Target, a peptidyl-prolyl cis-trans isomerase: MPQESAPAPQEPQKPGSVSEVLGDRKPPKIEKPAGDPPAELKIEDEIVGEGAEAKAGDVLTVHYSGVAWSTGEEFDSSWPREPFQFVLGRGMVIEGWDEGLLGMKVGGRRRIIIPPQLGYGPAGAGDAIGPNETLIFVCDLVAAQPM

Starting minibinder, 66 residues: QEEEREERFAEEIVEFLLEKREEGNREAGFNSLRKEIREKFGDDLFTEEVKEKANNRLVEIIAEEQ

This is the structural model for those sequences.
């Protein structure tokens, strides 16, 4: 591992960087869905960003909120803390994120509805996410940095 | 010495996750392996600060694999 590989992108996750890209944007309100969940990944841009387009291999910085379809209950959100970073398309996150965030533009807000096979499947995740749960995420893309 | 302990713990989590990834386990992330991480390392050390440190390090390693 090269000695000069500093974690340079990690410092910019200050509130000023989020404010510069997202302005005064507030956490999304994700209402409890009605009916049966979609069988396949569903992607809907609520706000189309004006910045760089996310590509596989980019380091993405996102704010997100996640809600379980069956209960309408929020199981996680980054908004009370710092945005989350990961490498897109490398299996650091569930498949629904790796597929659903491709092509998203910096500054945008995207809703992704993730069926269980692209989420946590029959096993679920701890106490927060039960078996075969459909997930609703709303993600705001703060940065996409090619590496 | 709390910060030094947190860094060592974060490195152990990263090593655990990297091992699972080398085995081909697409579930090798904090959320997908949360229960296993807590069983192996204990709840009292798996704080938001430790998760952030581990995630930052994991991002560095995976981004450099390109």
């Amino acid at each position: 591992m090269p000695q000069e590989s500093a974690p340079a992108p990690q410092e910019p996750q200050k509130p000023g960087s989020v404010s510069e890209v997202l302005g005064d944007r507030k956490p999304p309100k994700i209402e409890k869905p009605a009916g049966d969940p979609p069988a396949e990944l569903k992607i809907e841009d609520e706000i189309v960003g004006e910045g760089a387009e996310a590509k596989a291999g980019d380091v993405l910085t996102v704010h997100y909120s996640g809600v379980a379809w069956s209960t309408g209950e929020e199981f996680d959100s980054s908004w009370p803390r710092e945005p989350f970073q990961f490498v897109l398309g490398r299996g650091m996150v569930i498949e629904g994120w790796d597929e659903g965030l491709l092509g998203m533009k910096v500054g945008g807000r995207r809703r992704i509805i993730i069926p269980p096979q692209l989420g946590y499947g029959p096993a679920g995740a701890g106490d927060a996410i039960g078996p075969n749960e459909t997930l609703i995420f709303v993600c705001d893309l703060v940065a996409a940095q090619p590496m | 010495q709390e910060e030094e302990r947190e860094e060592r713990f974060a490195e152990e989590i990263v090593e655990f996750l990297l091992e699972k990834r080398e085995e081909g386990n697409r579930e090798a992330g904090f959320n997908s392996l949360r229960k296993e991480i807590r069983e192996k390392f204990g709840d009292d050390l798996f704080t938001e600060e430790v998760k952030e440190k581990a995630n930052n390090r994991l991002v560095e390693i995976i981004a450099e694999e390109q």

The binder's three helices and a connecting loop met a site comprising the target's Arg90–Glu95 segment, Tyr120, and strand residues including Val59, Gln85 and Val87. All structures and binding changes were predicted by computer, not measured in the laboratory.

## Round 1

R26K, N31K and A63E altered binder residues touching target Glu95 (a salt bridge), Tyr120 (a hydrogen bond) and Met147, respectively. Following these mutations, the complex was predicted to be far less stable than with the starting design, the first incumbent. No reliable pose emerged; lysine's shorter reach than arginine, or the new charges at 31 and 63, may have contributed.

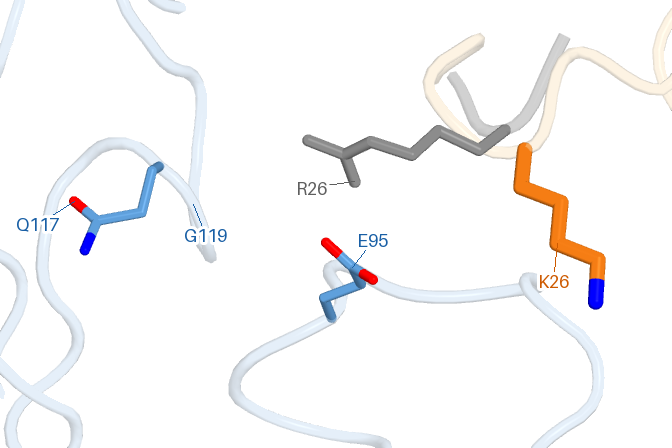
R26K overlaid on the incumbent's pose near Glu95, with the old side chain gray, the new one orange and target residues blue. In every panel, a dashed line is a polar contact in that particular model; the text goes by what most predictions agree on, which may be fewer bonds.

## Round 2

S32Q, N55Y, N56Q and V59I came together. Binder Ser32 and Asn56 had grazed target Tyr120 and Gln85, Asn55 had hydrogen-bonded to the Gln85 backbone, and Val59 had rested against target Val59 and Met92. The variant looked like a far worse binder in the model. Its placement was uncertain, perhaps because all four side chains grew.

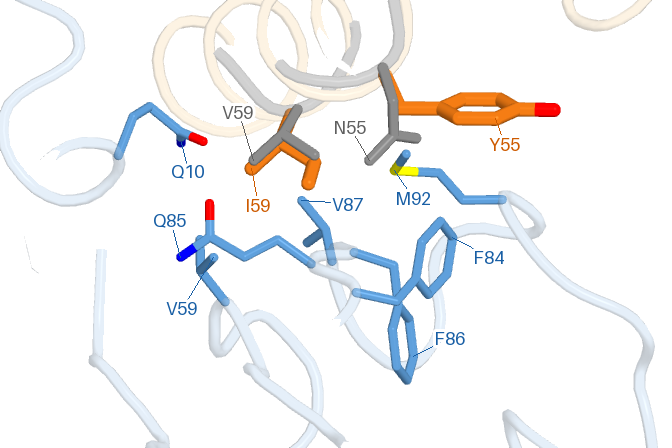
N55Y and V59I overlaid on the incumbent's pose near target Val59, Gln85 and Met92.

## Round 3

R21H, N31Y, N56T and E60M replaced residues contacting the target's Arg90–Gly91 backbone, Tyr120, Gln85 (faintly) and nothing consistently, respectively. Recognition was predicted to deteriorate. No dependable pose was found, although histidine plausibly fell short of the backbone that arginine had reached.

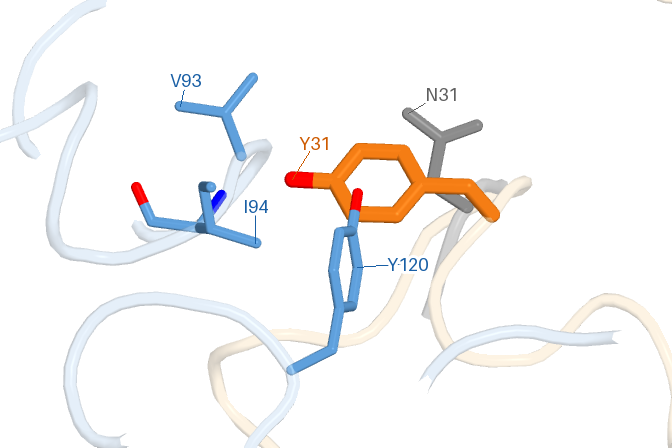
N31Y overlaid on the incumbent's pose near target Val93, Ile94 and Tyr120.

## Round 4

R21L, N56Q and V59D changed the binder's contacts with the target's Arg90–Gly91 backbone, Gln85, and Val59 and Met92. The modelled complex became much less stable. The pose was unresolved, but leucine's side chain cannot hydrogen-bond, and aspartate probably suited the nonpolar patch poorly.

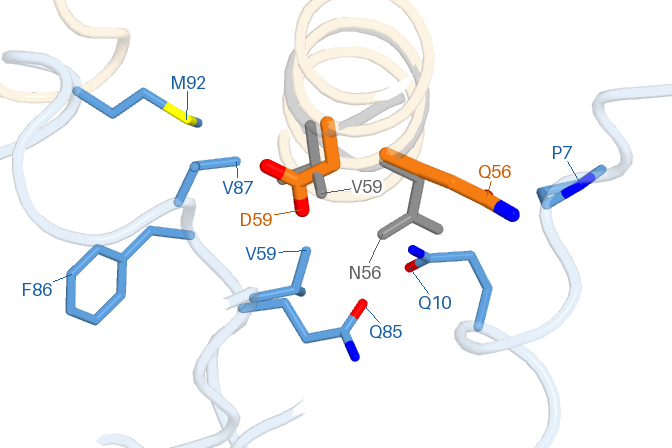
V59D and N56Q overlaid on the incumbent's pose near target Val59, Gln85 and Met92.

## Round 5

N55D and A63K altered residues touching target Gln85 and Met147, while R57K changed one with no lasting contact. The variant was predicted to be a far worse binder. It could not be placed reliably; losing the amide donor at 55 was one possible cause.

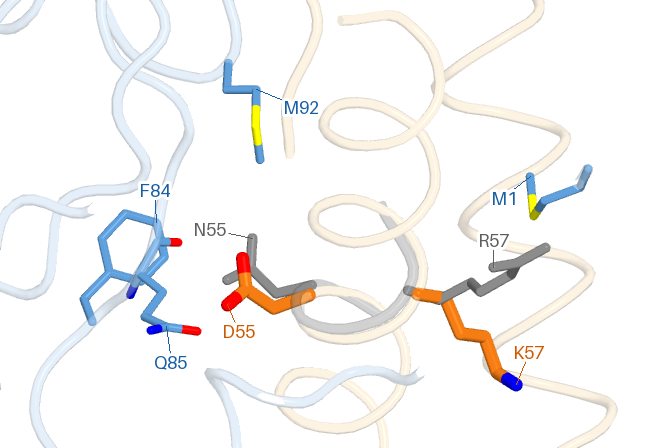
N55D and R57K overlaid on the incumbent's pose near target Phe84 and Gln85.

## Round 6

A28L enlarged a loop residue that had brushed target Gly91, while E60P and E64Q lay off the interface. Predicted recognition continued essentially unaltered, and the incumbent stayed. The pose shifted, binder Leu28 grazed target Arg90, and binder Asn31 lost its hydrogen bond to Tyr120, at no evident cost.

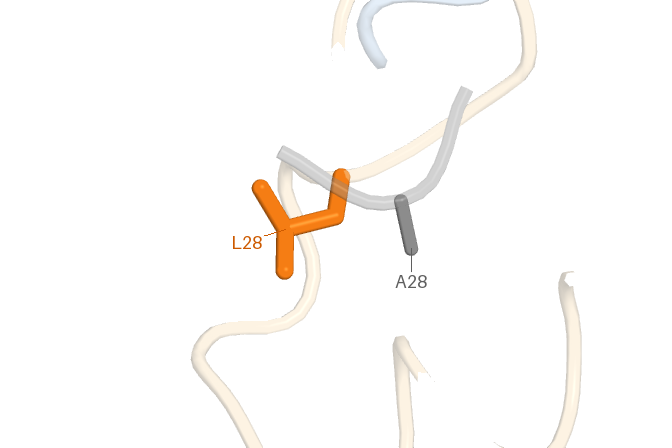
A28L, with the old binder overlaid on the new pose.

## Round 7

N31F replaced the partner of target Tyr120, I62V shortened a residue against target Val87, Arg90 and Met92, and Q1S changed the free terminus. The complex was predicted to be more stable, and this variant became the incumbent. In a shifted pose, binder Val62 kept those contacts, while Phe31 lay against target Phe75, Asp76, Ala125, Ala128 and Ile129. Filling this largely nonpolar pocket probably helped, though no mutation was isolated.

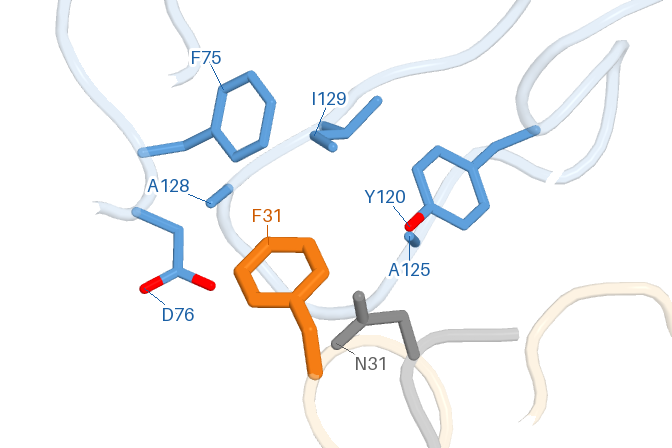
N31F with target Phe75, Asp76, Tyr120, Ala125, Ala128 and Ile129.

## Round 8

E27D and N56R changed residues lightly touching the target, the former at Met92, Ile94 and Tyr120, the latter at Gln85; F9D and K35L changed noncontacting ones. The variant looked like a better binder in the model, and all four were carried forward. Binder Asp27 bonded backbone to backbone with target Ile94 and hydrogen-bonded to Tyr120. Binder Arg26 gained a Val93 backbone bond and an Asp98 salt bridge, and Ala28 met Ile94, though Ser32 eased off Tyr120. A better-seated loop seemed the likeliest explanation.

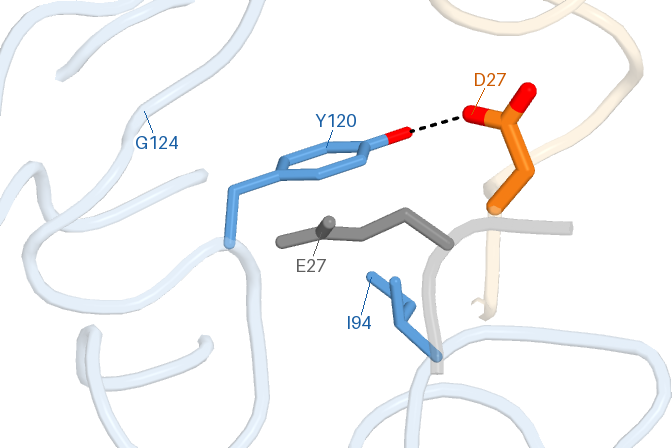
E27D with target Ile94, Tyr120 and Gly124.

## Round 9

F30L and E52Q altered residues resting on target Phe84 and Glu82, alongside the noncontacting E12K. Recognition was expected to deteriorate sharply. Binder Gln52 hydrogen-bonded to Glu82, but Leu30 merely grazed target Met92, and the shifted pose drew binder Arg26 off Gly91 and Val93. Losing the aromatic pairing with Phe84 may have unseated the loop.

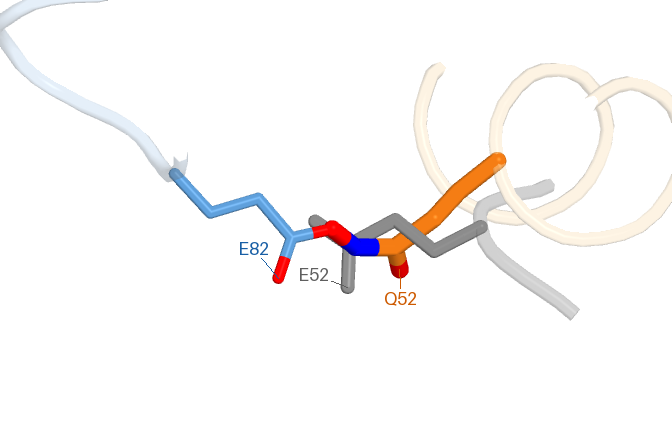
E52Q with target Glu82.

## Round 10

G29E, S32F, V62W and E65D were combined. Binder Gly29 had skimmed target Tyr64, Phe84 and Trp97; Ser32, Tyr120 and Ala125; and Glu65, Arg90. Binder Val62 had sat against Val87, Arg90 and Met92. Predicted stability fell steeply. No credible pose remained, possibly because three side chains became much bulkier.

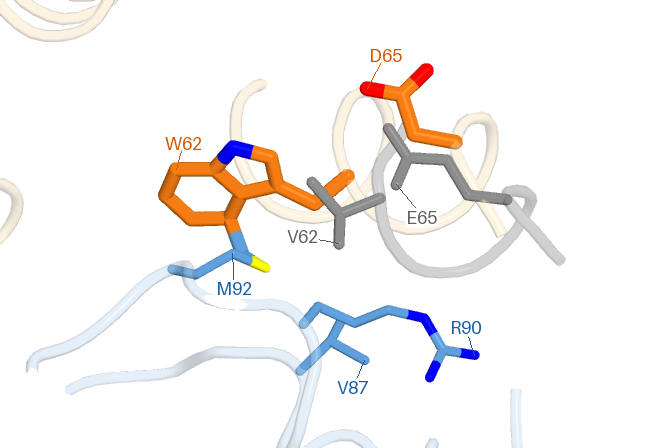
V62W and E65D with target Val87, Arg90 and Met92.

## Round 11

F31L changed the residue in the target's Phe75 pocket, and N55E the one against target Phe84 and Gln85; E4G and E11Y lay away from the target. The variant appeared a far worse binder computationally. Binder Glu55 kept its contacts, but Leu31 exchanged target Asp76 and Ala125 for Tyr120, and Arg26 lost its Val93 bond as the pose moved. Branched leucine may have fitted the pocket less well.

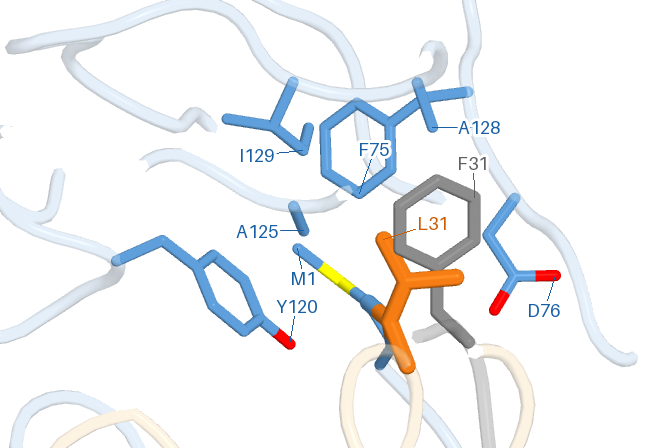
F31L with target Phe75, Asp76, Tyr120, Ala125 and Ile129.

## Round 12

R26E and D27A altered the loop residues holding target Val93, Ile94, Asp98 and Tyr120, F31W enlarged the pocket residue, and R8A lay off the interface. Recognition was predicted to weaken. Both loop positions disengaged, and binder Trp31 only brushed target Val93, Ile94 and Tyr120. Glutamate was probably repelled by target Glu95 and Asp98, and tryptophan may have been too large.

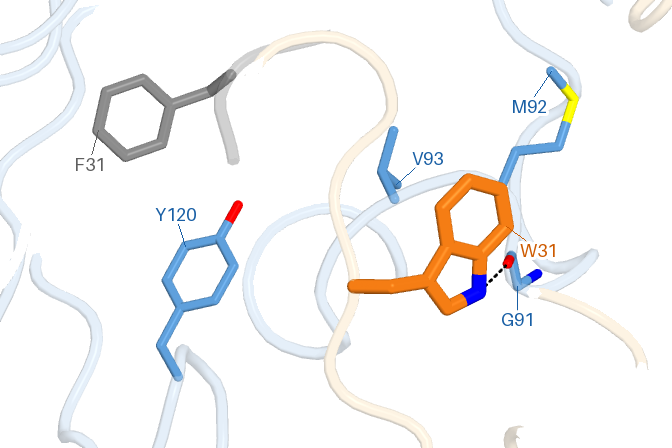
F31W near target Val93 and Tyr120, with the old binder overlaid on the new pose.

## Round 13

D27L, F31W and V59Q changed the contacts with target Ile94 and Tyr120, the Phe75 pocket, and target Val59, Gln85 and Met92; E4S changed a noncontacting residue. The computed complex was far less stable. Without a trustworthy pose, bulk at 31 and polarity at 59 remained only suspects.

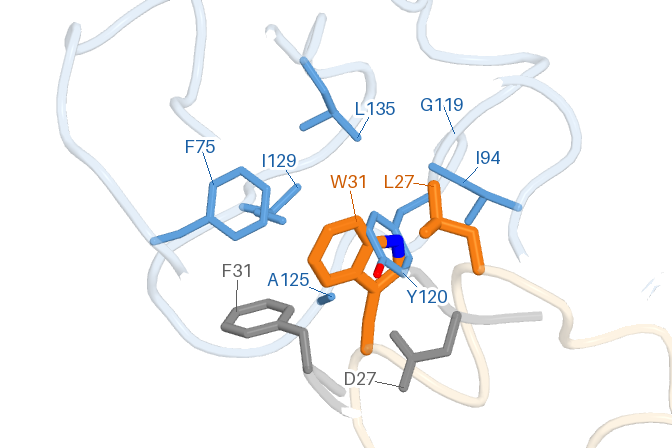
F31W and D27L overlaid on the incumbent's pose near target Phe75, Ile94 and Tyr120.

## Round 14

F30I, R34L and E52Q replaced the partners of target Phe84, Asp76 (a salt bridge) and Glu82, with the noncontacting E49K. The model suggested a far worse binder. Binder Ile30 and Leu34 made no lasting contact, and Phe31 lost target Ala125. The ring at 30 again seemed important, although both of its replacements came with E52Q.

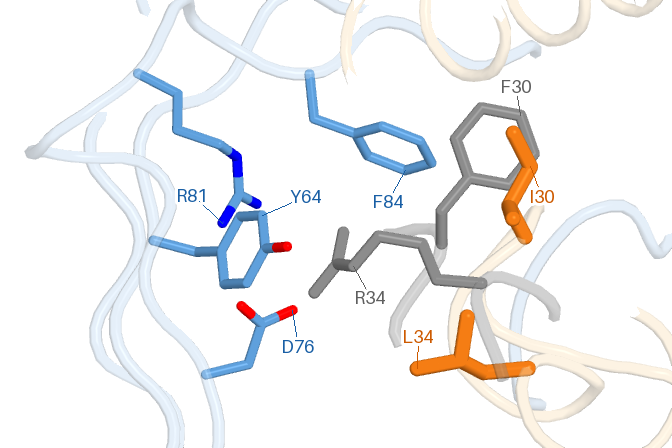
F30I and R34L with target Tyr64, Asp76, Arg81 and Phe84.

## Round 15

R21T, D27F and N55I changed residues hydrogen-bonded to target Arg90, to Ile94 and Tyr120, and to Gln85, respectively. Predicted recognition deteriorated. Binder Phe27 formed backbone bonds with target Met92 and Ile94, but Thr21 disengaged, Ile55 only grazed Gln85, and Val62 left Met92. The lost bonds at 21 and 55 probably outweighed the loop's gain.

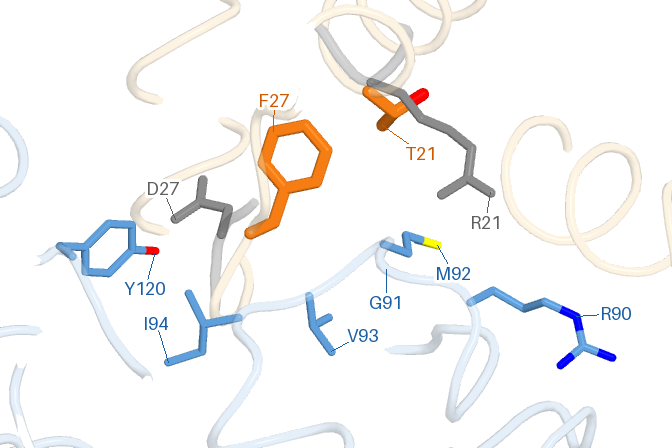
D27F and R21T with target Arg90 through Ile94 and Tyr120.

## Round 16

A28S, G29L and S32M were applied together. Binder Ala28 had nestled against target Ile94, Trp97 and Phe137 and bonded to Tyr120 through its backbone, while Gly29 and Ser32 touched the target lightly. The complex was predicted to be much less stable. The pose shifted, all three positions largely disengaged, and binder Arg26 lost packing, suggesting little tolerance for polarity at 28 or bulk at 29.

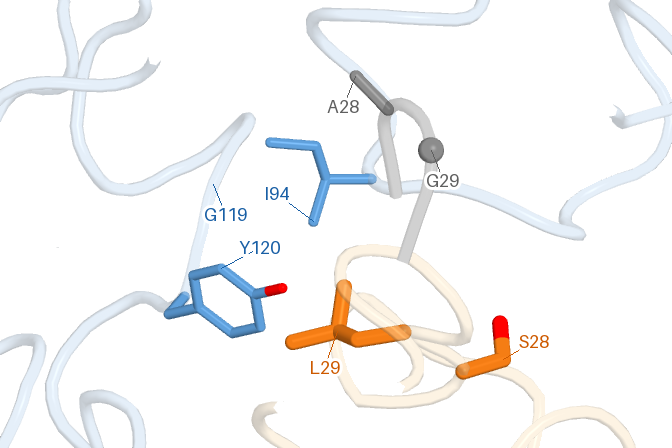
A28S and G29L near target Ile94 and Tyr120, with the old binder overlaid on the new pose.

## Round 17

R26Y and D27A replaced the loop's links to target Val93, Ile94, Asp98 and Tyr120, and G29N added a side chain near target Tyr64, Phe84 and Trp97. The variant looked like a far weaker binder in the prediction. Binder Asn29 hydrogen-bonded to Tyr120, but positions 26 and 27 scarcely made contact and Ala28 left Trp97 and Phe137. One new bond apparently could not replace the loop's network.

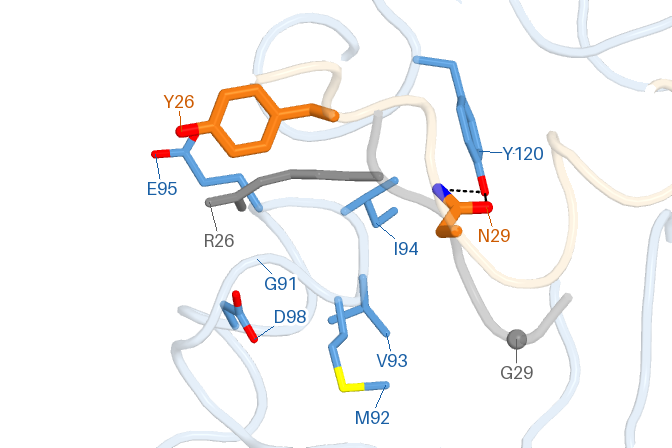
R26Y and G29N with target Gly91 through Glu95, Asp98 and Tyr120.

## Round 18

D27F changed the partner of target Ile94 and Tyr120, F31M the residue in the Phe75 pocket, and S32T one grazing target Tyr120 and Ala125. Recognition was predicted to improve, making this variant the incumbent. Binder Phe27 bonded backbone to backbone with Met92 and Ile94, Met31 touched Phe75, Asp76 and Ala128 and added a backbone bond to Asp76, and Thr32 hydrogen-bonded to Tyr120. The added bonds probably outweighed losses that included binder Arg34's salt bridge. Unlike round 15, this round paired Phe27 with intact Arg21 and Asn55.

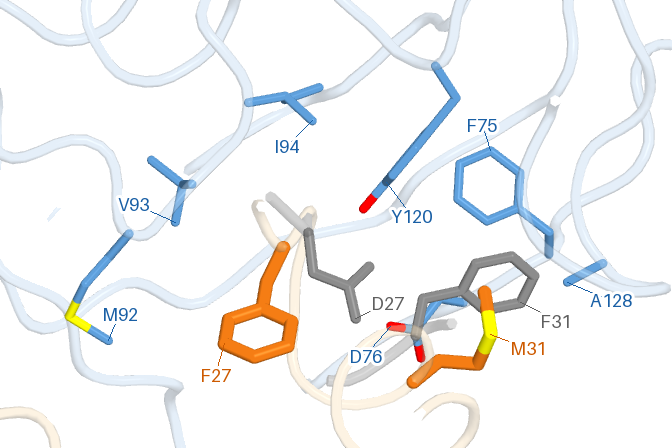
F31M and D27F with target Phe75, Asp76, Met92, Ile94 and Tyr120.

## Round 19

R21E, R34K, L35I and Q66Y altered residues bonded to the target's Arg90–Gly91 backbone, near Arg81, skimming Ala125–Asp127, and against Arg90, respectively. The modelled complex was far less stable. Binder Ile35 rested on target Gly126, but the other three made no lasting contact, and binder Arg38 lost its salt bridge to Asp127. Losing arginine's hydrogen-bond donors at 21 was a likely contributor.

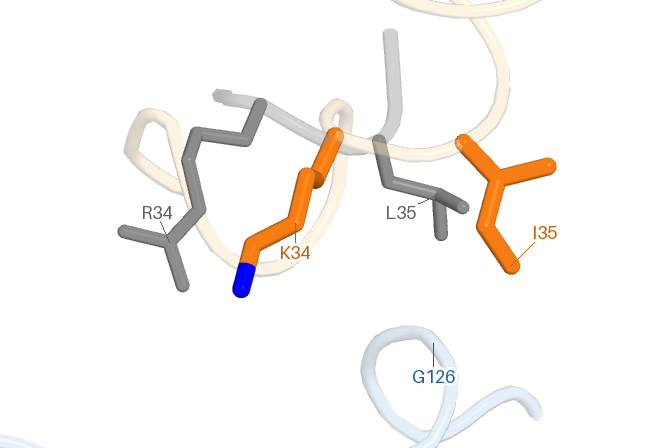
L35I and R34K near target Gly126, with the old binder overlaid on the new pose.

## Final design

The round 18 variant was best overall, with a confidently modelled interface and far better predicted binding than the start. It carried Q1S, F9D, E27F, N31M, S32T, K35L, N56R and I62V.

Final sequence: SEEEREERDAEEIVEFLLEKREEGNRFAGFMTLRLEIREKFGDDLFTEEVKEKANRRLVEIVAEEQ

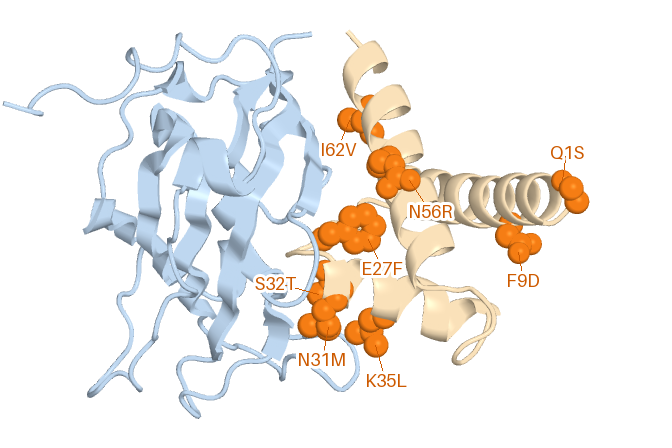
The final complex, with the target pale blue, the binder pale orange and side chains differing from the start as orange spheres.

Because mutations came in groups, individual preferences remained inferences. The predictions favored a binder loop bonded along the target's Met92–Ile94 backbone, with Arg26 paired to target Asp98, phenylalanine or aspartate at 27, and small Ala28 and Gly29. They favored an aromatic ring at 30 against target Phe84, methionine or phenylalanine at 31 against Phe75 and Asp76, and threonine at 32 for Tyr120. Binder Arg21 and Asn55 supplied hydrogen bonds to the target backbone, while Leu58, Val59 and Val62 covered target Met92 with compact nonpolar side chains. The predictions argued against replacing Arg21, Arg26 or Asn55, adding bulk at 29 or 32 beyond these choices, using tryptophan at 31 or 62, and placing polar groups at 59 or charges at 63.